The target is an excisionase family DNA binding protein.

Target sequence: MAYRPVLLSPSDIAHLIGKPVGTVKRWASEGRITSHDGRYDYLEVRDVATGGIKVPPKRTLQAAA

Starting antibody Fv, with the heavy chain (HC) and light chain (LC) each numbered sequentially: VH: QVQLVQSGAEVKKPGASVKVSCKAFGYTFTSNFMHWVRQAPGQGLEWVGWIIPYSGKTNYAQKFQGRVTMTRDTSISTAYMELSRLRSDDTAVYYCARLSVPLGALDIWGQGTMVTVSS VL: DIQMTQSPSSVSASVGDRVTIACRASESISNYLNWYQQRPGKAPQLLIYAADNLHSGVPSRFSGSGSGTDFTLTINSLQPEDFATYYCQQLYDMLLTFGGGTKLEIK

Folding the sequences together gives this model.
């Protein structure tokens, strides 16, 4: 296991990403983020909150060109 | 305007403690990690730890475990870092920096606080 | 802990030159790699985030590349204000580690 997430409470995550706790829990129920016994990886949730599949466009754009 | 303003320079003797403050302006203080990073004269950047201002949860670099305490006062949007049992090799500029959620990076840094530890 | 190794530790170059600075992580950090610029006597400033994204206001002559363990910062056509120290930094495990820095000096 190379990746070792920092696992935080739902309320800490919600405050750090600027979303309601209910939104974070809904993302978990939808399978968009992983619940680790009711705790969440900040970087995983941040990537979803910022549209994390919204890739750094310059890297993708340069590869396409 | 988003900024972090730190307390003034400190001169301490070995064995003393120092407490540096970092006041946040222009953003919601409880919505970001606050990090502390130091830099000894002529040296690189060294991470000291972080605090989550909402809960007060902290995480410290192993080197500083047992000597550093990070706290905050959310009513005045201020983070604190206290370093105890000071040694001459603790002489450094101490920075606070916030972690940006969209960027995943330290996007705003305080001006730095010089702490000099000398006999 | 994830170790971040920068090379070279210093480089001399002239205005107009192209410079490449390398950063290597001791284990894969995906693209959780940031670059900072520090001018003498100033706090560091964010330059590049997530390996290859320019921070707001950063000139297009700066670029970042890499993922996994090997990353580069490239400066095309150096300007006088680019003579500074550059640091890479990982955010993979939230135990933040900086590279040792690369001092870019005027030749």
């Amino acid at each position: 296991m190379a990746y070792r997430p920092v696992l935080l409470s739902p309320s800490d995550i919600a405050h750090l990403i600027g979303k309601p706790v209910g939104t974070v829990k809904r993302w978990a129920s939808e399978g968009r983020i992983t619940s680790h016994d009711g705790r969440y990886d900040y970087l995983e949730v941040r990537d979803v909150a910022t549209g994390g599949i919204k890739v750094p466009p310059k890297r993708t754009l340069q590869a396409a060109a | 305007q988003v900024q972090l303003v730190q307390s003034g320079a400190e001169v301490k003797k070995p064995g003393a403690s120092v407490k540096v403050s970092c006041k946040a302006f222009g953003y919601t203080f409880t919505s970001n990690f606050m990090h502390w990073v130091r830099q000894a004269p002529g040296q690189g950047l060294e991470w000291v730890g972080w605090i989550i201002p909402y809960s007060g949860k902290t995480n410290y670099a192993q080197k500083f475990q047992g000597r550093v305490t990070m706290t905050r006062d959310t009513s005045i949007s201020t983070a604190y870092m206290e370093l105890s049992r000071l040694r001459s090799d603790d002489t450094a500029v101490y920075y606070c920096a916030r972690l940006s959620v969209p960027l995943g990076a330290l996007d705003i840094w305080g001006q730095g606080t010089m702490v000099t530890v000398s006999s | 802990d994830i170790q971040m190794t920068q090379s070279p530790s210093s480089v001399s170059a002239s205005v107009g030159d192209r410079v490449t600075i390398a950063c290597r992580a001791s284990e894969s950090i995906s693209n959780y790699l940031n670059w900072y610029q520090q001018r003498p006597g100033k706090a560091p400033q964010l330059l590049i985030y997530a390996a290859d994204n320019l921070h707001s206001g950063v000139p297009s002559r700066f670029s970042g590349s890499g993922s996994g363990t090997d990353f580069t910062l490239t400066i095309n056509s150096l300007q006088p204000e680019d003579f500074a120290t550059y640091y890479c930094q990982q955010l993979y495990d939230m135990l933040l580690t900086f590279g040792g820095g690369t001092k870019l000096e005027i030749k």

All structures and outcomes here come from computation, and none reflects a measured affinity.

## Design 1: LC D52Y and M94K

LC D52, in CDR-L2, has no consistent contact with the target, while LC M94, in CDR-L3, lies against target V6, Y42 and L43. Substituting D52Y and M94K together is computed to be favorable, and this design becomes the baseline.

LC K94 rests against target R4, and their backbones share a hydrogen bond. That arginine also gains a salt bridge from LC D1 and contact with LC D93, while HC V101 meets target Y42. LC Y52 has no steady partner in this model, so the rearrangement around R4 is the likelier explanation, though the pair does not isolate it.

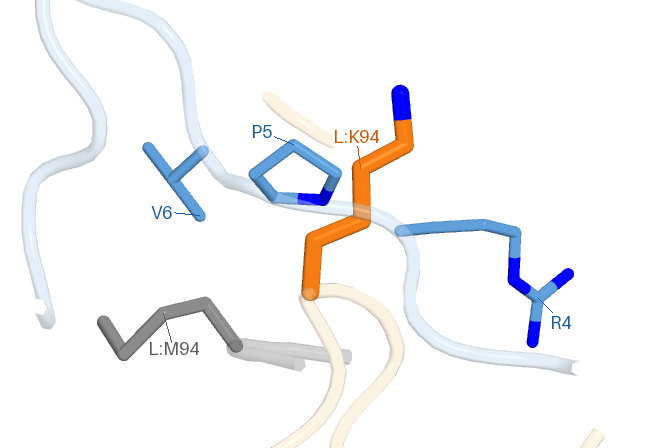
LC M94K near target R4, P5 and V6, with the old binder laid onto the new pose (old side chain gray, new one orange, target residues blue). The close-ups each come from a single predicted structure, whose polar contacts are dashed; the text goes by what most predictions agree on, which may be fewer bonds.

## Design 2: HC T30F

HC T30F puts an aromatic ring in CDR-H1, where the threonine only grazes target H15. The result is computed to be unfavorable, so the baseline stays.

The phenylalanine also just brushes H15, although HC L99 gains contact with target Y42. One possible cost is a large hydrophobic group with little to bury itself against.

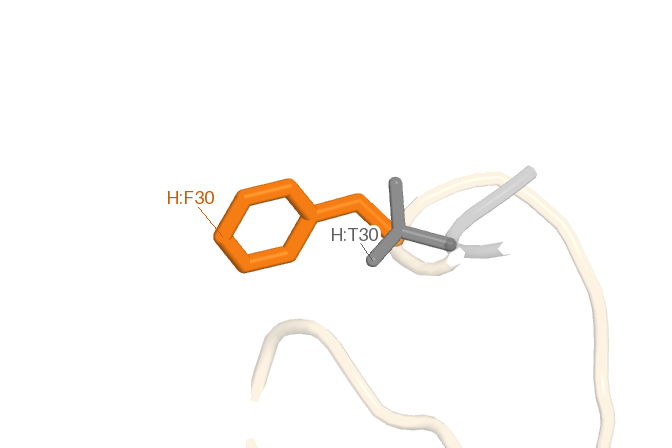
HC T30F, with no target residue near enough to be drawn.

## Design 3: LC S28D

LC S28, in CDR-L1, makes glancing contact with target R59. S28D is computed to be about neutral and is not carried forward.

An aspartate might be expected to pair with the arginine, but it finds no steady partner. Nearby opposite charges do not guarantee a salt bridge.

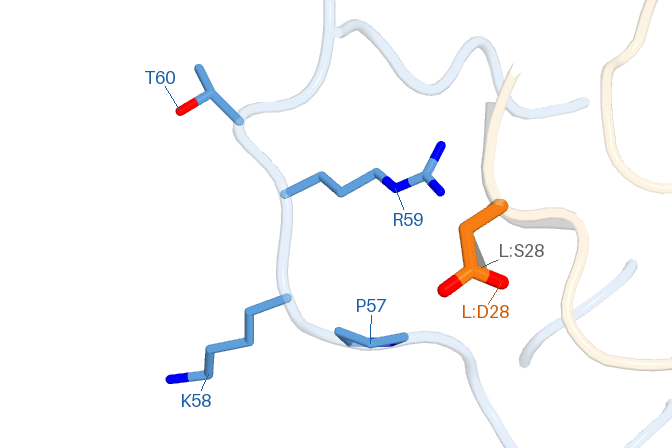
LC S28D beside target P57, K58, R59 and T60.

## Design 4: HC N32W

HC N32W greatly enlarges a CDR-H1 residue that only just reaches target L16. This substitution is computed to be strongly unfavorable and is dropped.

The tryptophan engages L16 no better, and HC V101 loses its contact with target Y42. The bulk may disturb the neighboring loops, but the contacts alone do not explain so large a penalty.

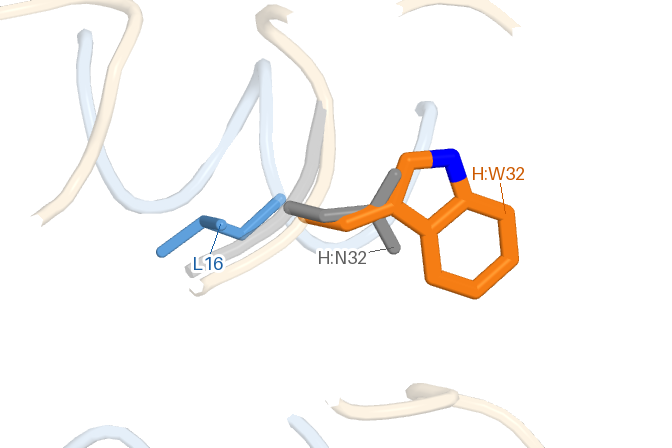
HC N32W next to target L16.

## Design 5: HC F33Y and Y54R

HC F33, in CDR-H1, sits against target L16 and Y42, and HC Y54, in CDR-H2, covers target S11, D12 and H15. Combined, F33Y and Y54R are computed to be strongly unfavorable, and neither is kept.

The binder can no longer be placed reliably, so there are no new contacts to interpret. A hydroxyl in a hydrophobic patch could be costly, as could trading a flat ring for a flexible, charged chain.

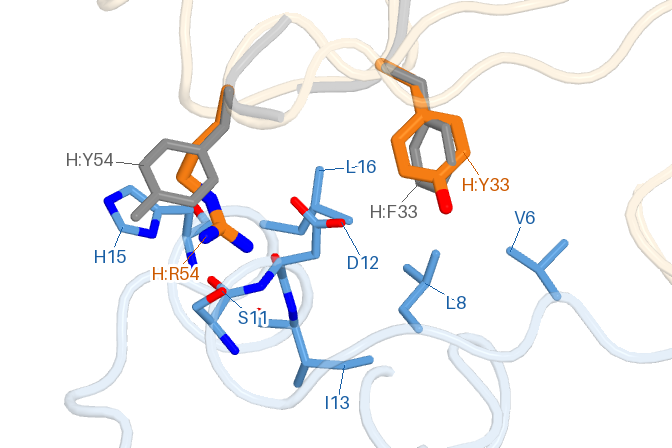
HC F33Y and Y54R laid onto the earlier pose, with target V6, L8, S11, D12, I13, H15 and L16.

## Design 6: HC S55Y and LC Y92K

HC S55Y replaces a serine hydrogen-bonded to target D12, and LC Y92K replaces a CDR-L3 ring resting on target Y3 and P57. The baseline holds, as the pair is computed to be highly unfavorable.

The predicted pose is again uncertain. Tyrosine may be too long to reproduce the serine's bond, and lysine may be a poor stand-in for aromatic packing, but their effects cannot be separated.

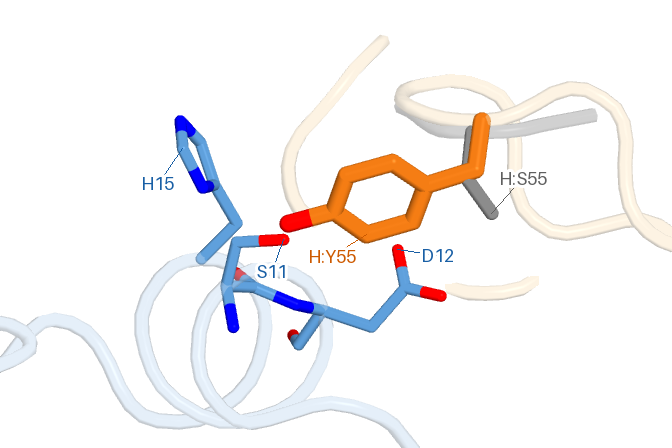
HC S55Y laid onto the earlier pose, near target S11, D12 and H15.

## Design 7: LC K94V

LC K94 lies along target R4 and bonds to its backbone. Shortening it with K94V is computed to be strongly unfavorable, so lysine stays.

Valine keeps the backbone bond but packs against target V6 instead. LC D93 loses R4, and the backbone hydrogen bonds from HC V101 and P102 to target R46 disappear. The lysine side chain therefore seems to support a pose that suits both chains, which the backbone bond alone does not secure.

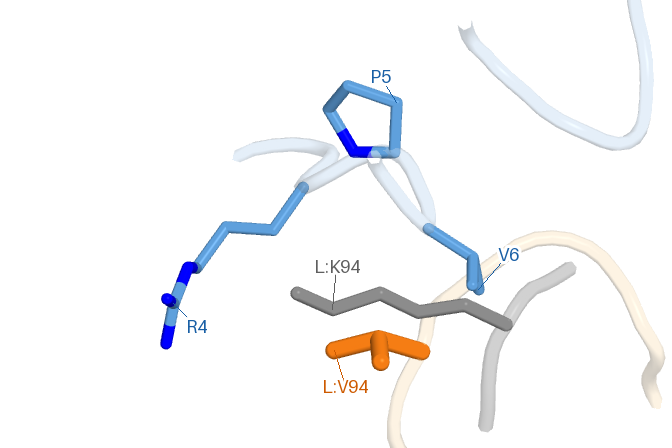
LC K94V with target R4, P5 and V6.

## Design 8: HC L103W and LC Y92F

HC L103W enlarges a CDR-H3 residue that skims target R46, while LC Y92F removes the hydroxyl from the ring touching target Y3 and P57. Together they are computed to be very unfavorable and are discarded.

HC W103 only grazes target R46 and T50, and LC F92 keeps Y3 but not P57. HC P102 gains contact with T50, and LC Y32 with R46. However, HC V101 loses target Y42 and its bond to R46, and LC K94 stops packing against target R4. These losses suggest a shifted interface, which either substitution could cause.

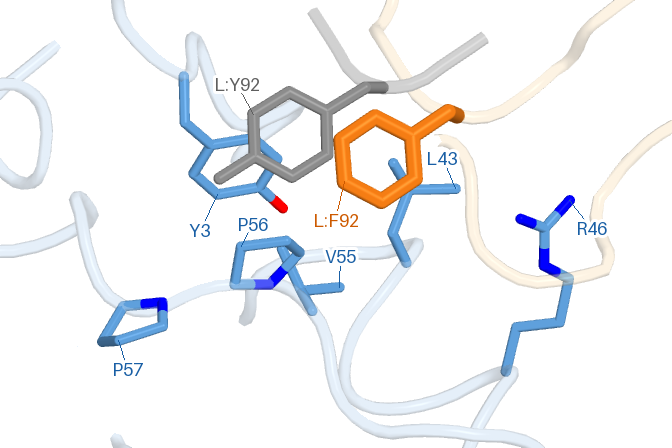
LC Y92F among target Y3, L43, R46, V55, P56 and P57.

## Design 9: LC Y92A

LC Y92A removes the whole ring that lies against target Y3 and P57. It is computed to be unfavorable, leaving the baseline unchanged.

Alanine makes only faint contact with target Y3 and L43. Since nothing else is substituted, lost packing from the tyrosine is the likely cost.

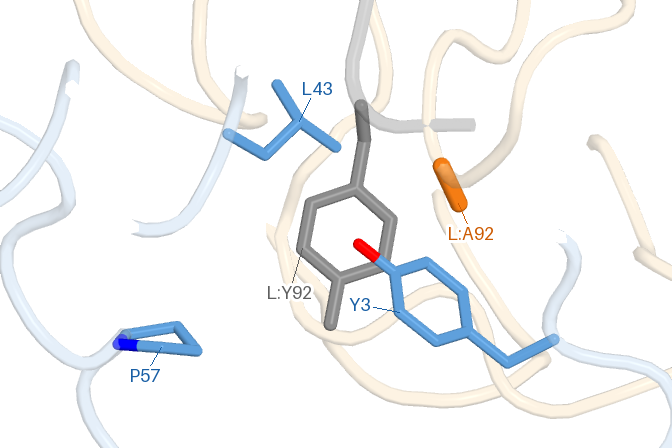
LC Y92A near target Y3, L43 and P57.

## Design 10: LC K94F

LC K94F puts an aromatic ring in place of the lysine that contacts target R4 and bonds to its backbone. The outcome is computed to be strongly unfavorable, and lysine is retained.

Phenylalanine settles against target V6, Y42 and L43, as the original methionine does, and gives up R4. HC V101 loses Y42, and the CDR-H3 backbone bonds to target R46 vanish. Along with the valine result, this suggests that hydrophobic packing here cannot replace the lysine's fit along R4.

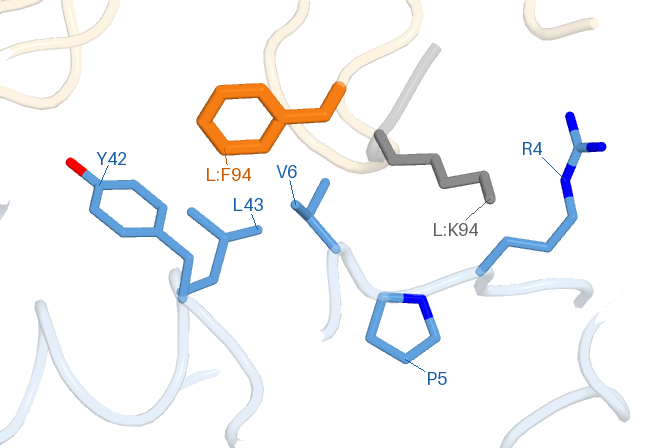
LC K94F with target R4, P5, V6, Y42 and L43.

## Design 11: HC G104H

HC G104H adds a side chain in CDR-H3, where glycine scarcely reaches target R46. This substitution is computed to be favorable and joins the baseline.

The histidine packs against target L43 and R46. HC F33 also gains target V6, although HC V101 loses target Y42. The ring probably fills space that glycine leaves empty, offering a flat, partly polar surface suited to a leucine and an arginine.

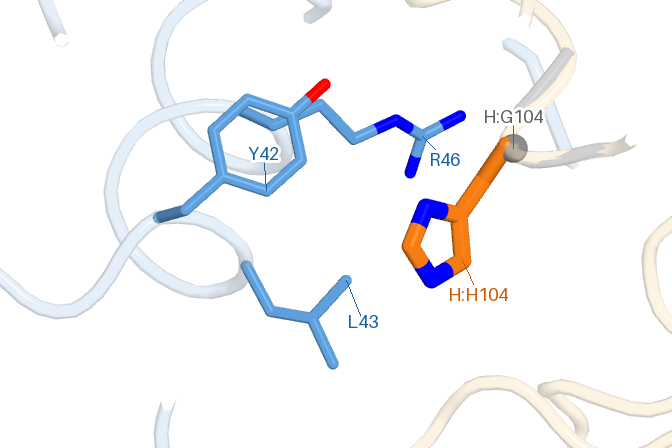
HC G104H beside target Y42, L43 and R46, with the old binder laid onto the new pose.

## Design 12: HC I52Y and H104M

HC I52, in CDR-H2, nestles against target L8, D12 and L16, and HC H104 contacts target L43 and R46. The combination of I52Y and H104M is computed to be unfavorable and is not adopted.

HC Y52 packs against D12 and L16 and hydrogen-bonds to their backbones, while HC M104 touches target Y42, L43 and R46. Other contacts appear too, including a bond from HC S31 to target H15. In exchange, HC V101 loses its bond to R46, HC Y54 leaves target S11, and LC Y32 stops packing against target D47. The losses may outweigh the gains, though neither substitution can be singled out.

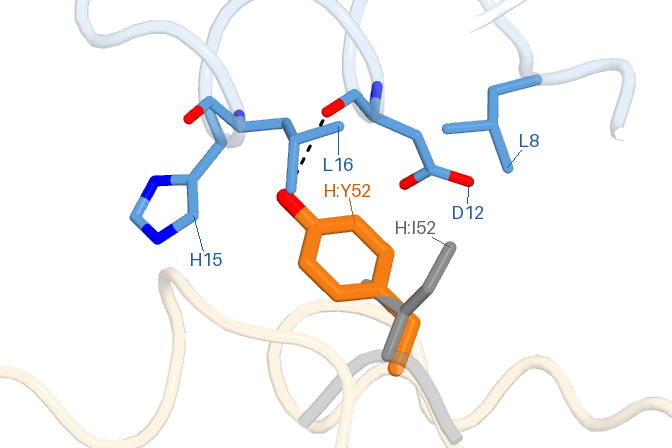
HC I52Y among target L8, D12, H15 and L16.

## Design 13: HC Y54L

HC Y54 spans target S11, D12 and H15. Replacing its ring through Y54L is computed to be unfavorable, so tyrosine remains.

Leucine holds on to H15 alone. This polar stretch of helix seems better covered by a broad ring with a hydroxyl than by a shorter aliphatic group.

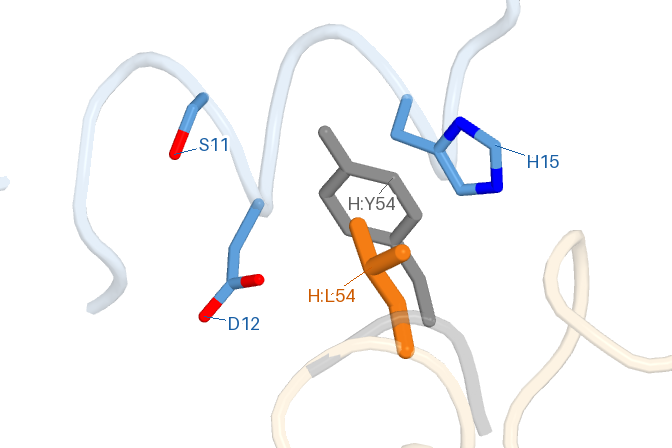
HC Y54L against target S11, D12 and H15.

## Design 14: HC L103Q and LC Y52L

HC L103 only brushes target R46. In the current baseline, LC Y52 lies against target V55, P56 and L61 and hydrogen-bonds to the P56 backbone. HC L103Q with LC Y52L is computed to make little difference, and the baseline stands.

HC Q103 still just grazes R46, LC L52 has no lasting contact, and LC K94 loses a contact with target V6. The LC Y52 contacts, absent in design 1, may contribute little, unless the glutamine offsets their loss.

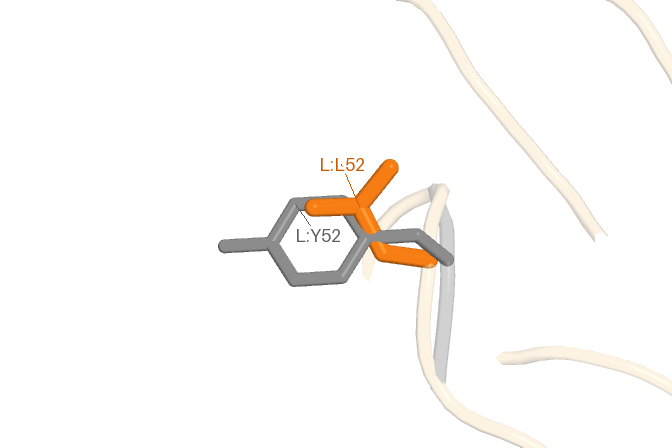
LC Y52L, with the old binder laid onto the new pose and no target residue close enough to be drawn.

## Design 15: HC F33W and LC Y92V

HC F33W enlarges the ring set among target V6, L16 and Y42, and LC Y92V removes the ring touching target Y3. This design is computed to be strongly unfavorable and is set aside.

No dependable pose emerges. Tryptophan may crowd the hydrophobic patch, while valine may sacrifice packing as alanine does at LC 92. Their shares of the penalty are unknown.

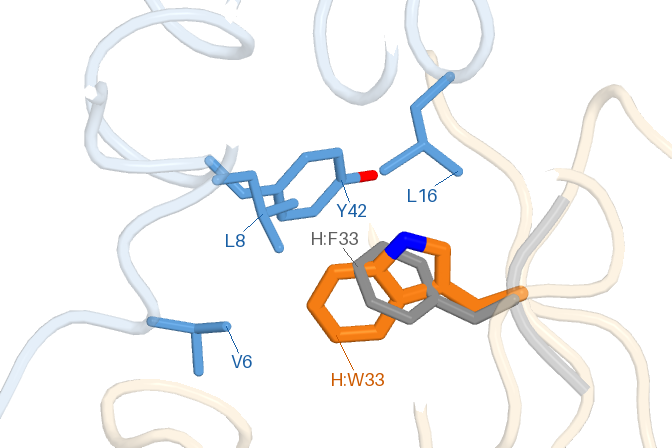
HC F33W with target V6, L8, L16 and Y42.

## Design 16: LC Y32V and D93R

LC Y32, in CDR-L1, contacts target L43 and D47 and hydrogen-bonds to the latter, while LC D93 sits against target R4. Y32V plus D93R is computed to be highly unfavorable, and neither is carried forward.

LC V32 touches target I53 instead, and LC R93 lies against target Y3. LC Y92 loses Y3, LC K94 loses its backbone bond to R4, and HC F33 loses target V6. Removing the D47 bond and placing a positive charge beside R4 are both plausible causes.

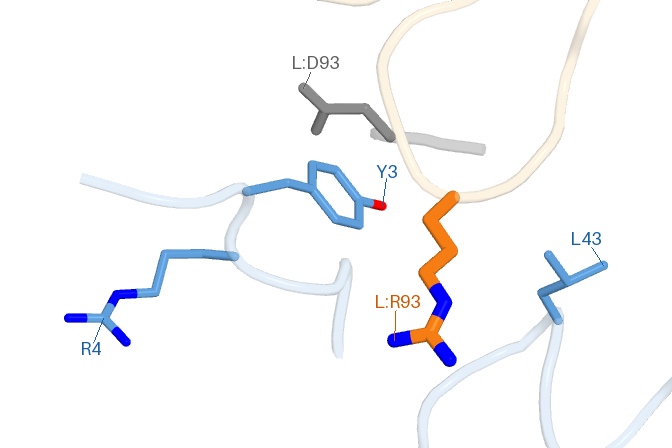
LC D93R near target Y3, R4 and L43.

## What the predictions favor

The best design overall is design 11, which carries LC D52Y, LC M94K and HC G104H. It is computed to be far more favorable than the start, with a confidently predicted interface.

Final sequence: VH: QVQLVQSGAEVKKPGASVKVSCKAFGYTFTSNFMHWVRQAPGQGLEWVGWIIPYSGKTNYAQKFQGRVTMTRDTSISTAYMELSRLRSDDTAVYYCARLSVPLHALDIWGQGTMVTVSS VL: DIQMTQSPSSVSASVGDRVTIACRASESISNYLNWYQQRPGKAPQLLIYAAYNLHSGVPSRFSGSGSGTDFTLTINSLQPEDFATYYCQQLYDKLLTFGGGTKLEIK

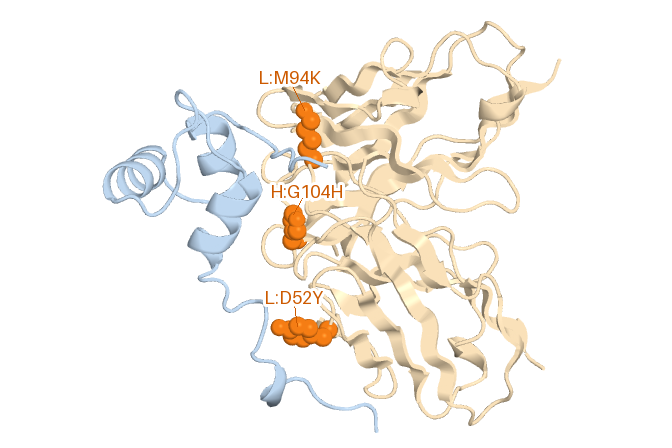
The whole final complex, with the target pale blue, the binder pale orange and side chains that differ from the start as orange spheres.

Along the target's N-terminal loop, the predictions favor lysine at LC 94 against R4 and tyrosine at LC 92 against Y3. On the target helix bearing L43 and R46, they favor histidine over glycine at HC 104, with the backbone of HC V101 and P102 bonded to R46. Over target S11, D12 and H15, they prefer tyrosine to leucine at HC 54.

Hydrophobic HC F33 and I52, small polar HC S55, hydrogen-bonding LC Y32 and acidic LC D93 also look worth keeping, although each is changed only alongside another substitution. LC 28 and LC 52 appear more tolerant.

The predictions argue against hydrophobic replacements at LC 94, bulky aromatics at the peripheral HC 30 and 32, and new packing that comes at the expense of the hydrogen bonds to target R4 and R46.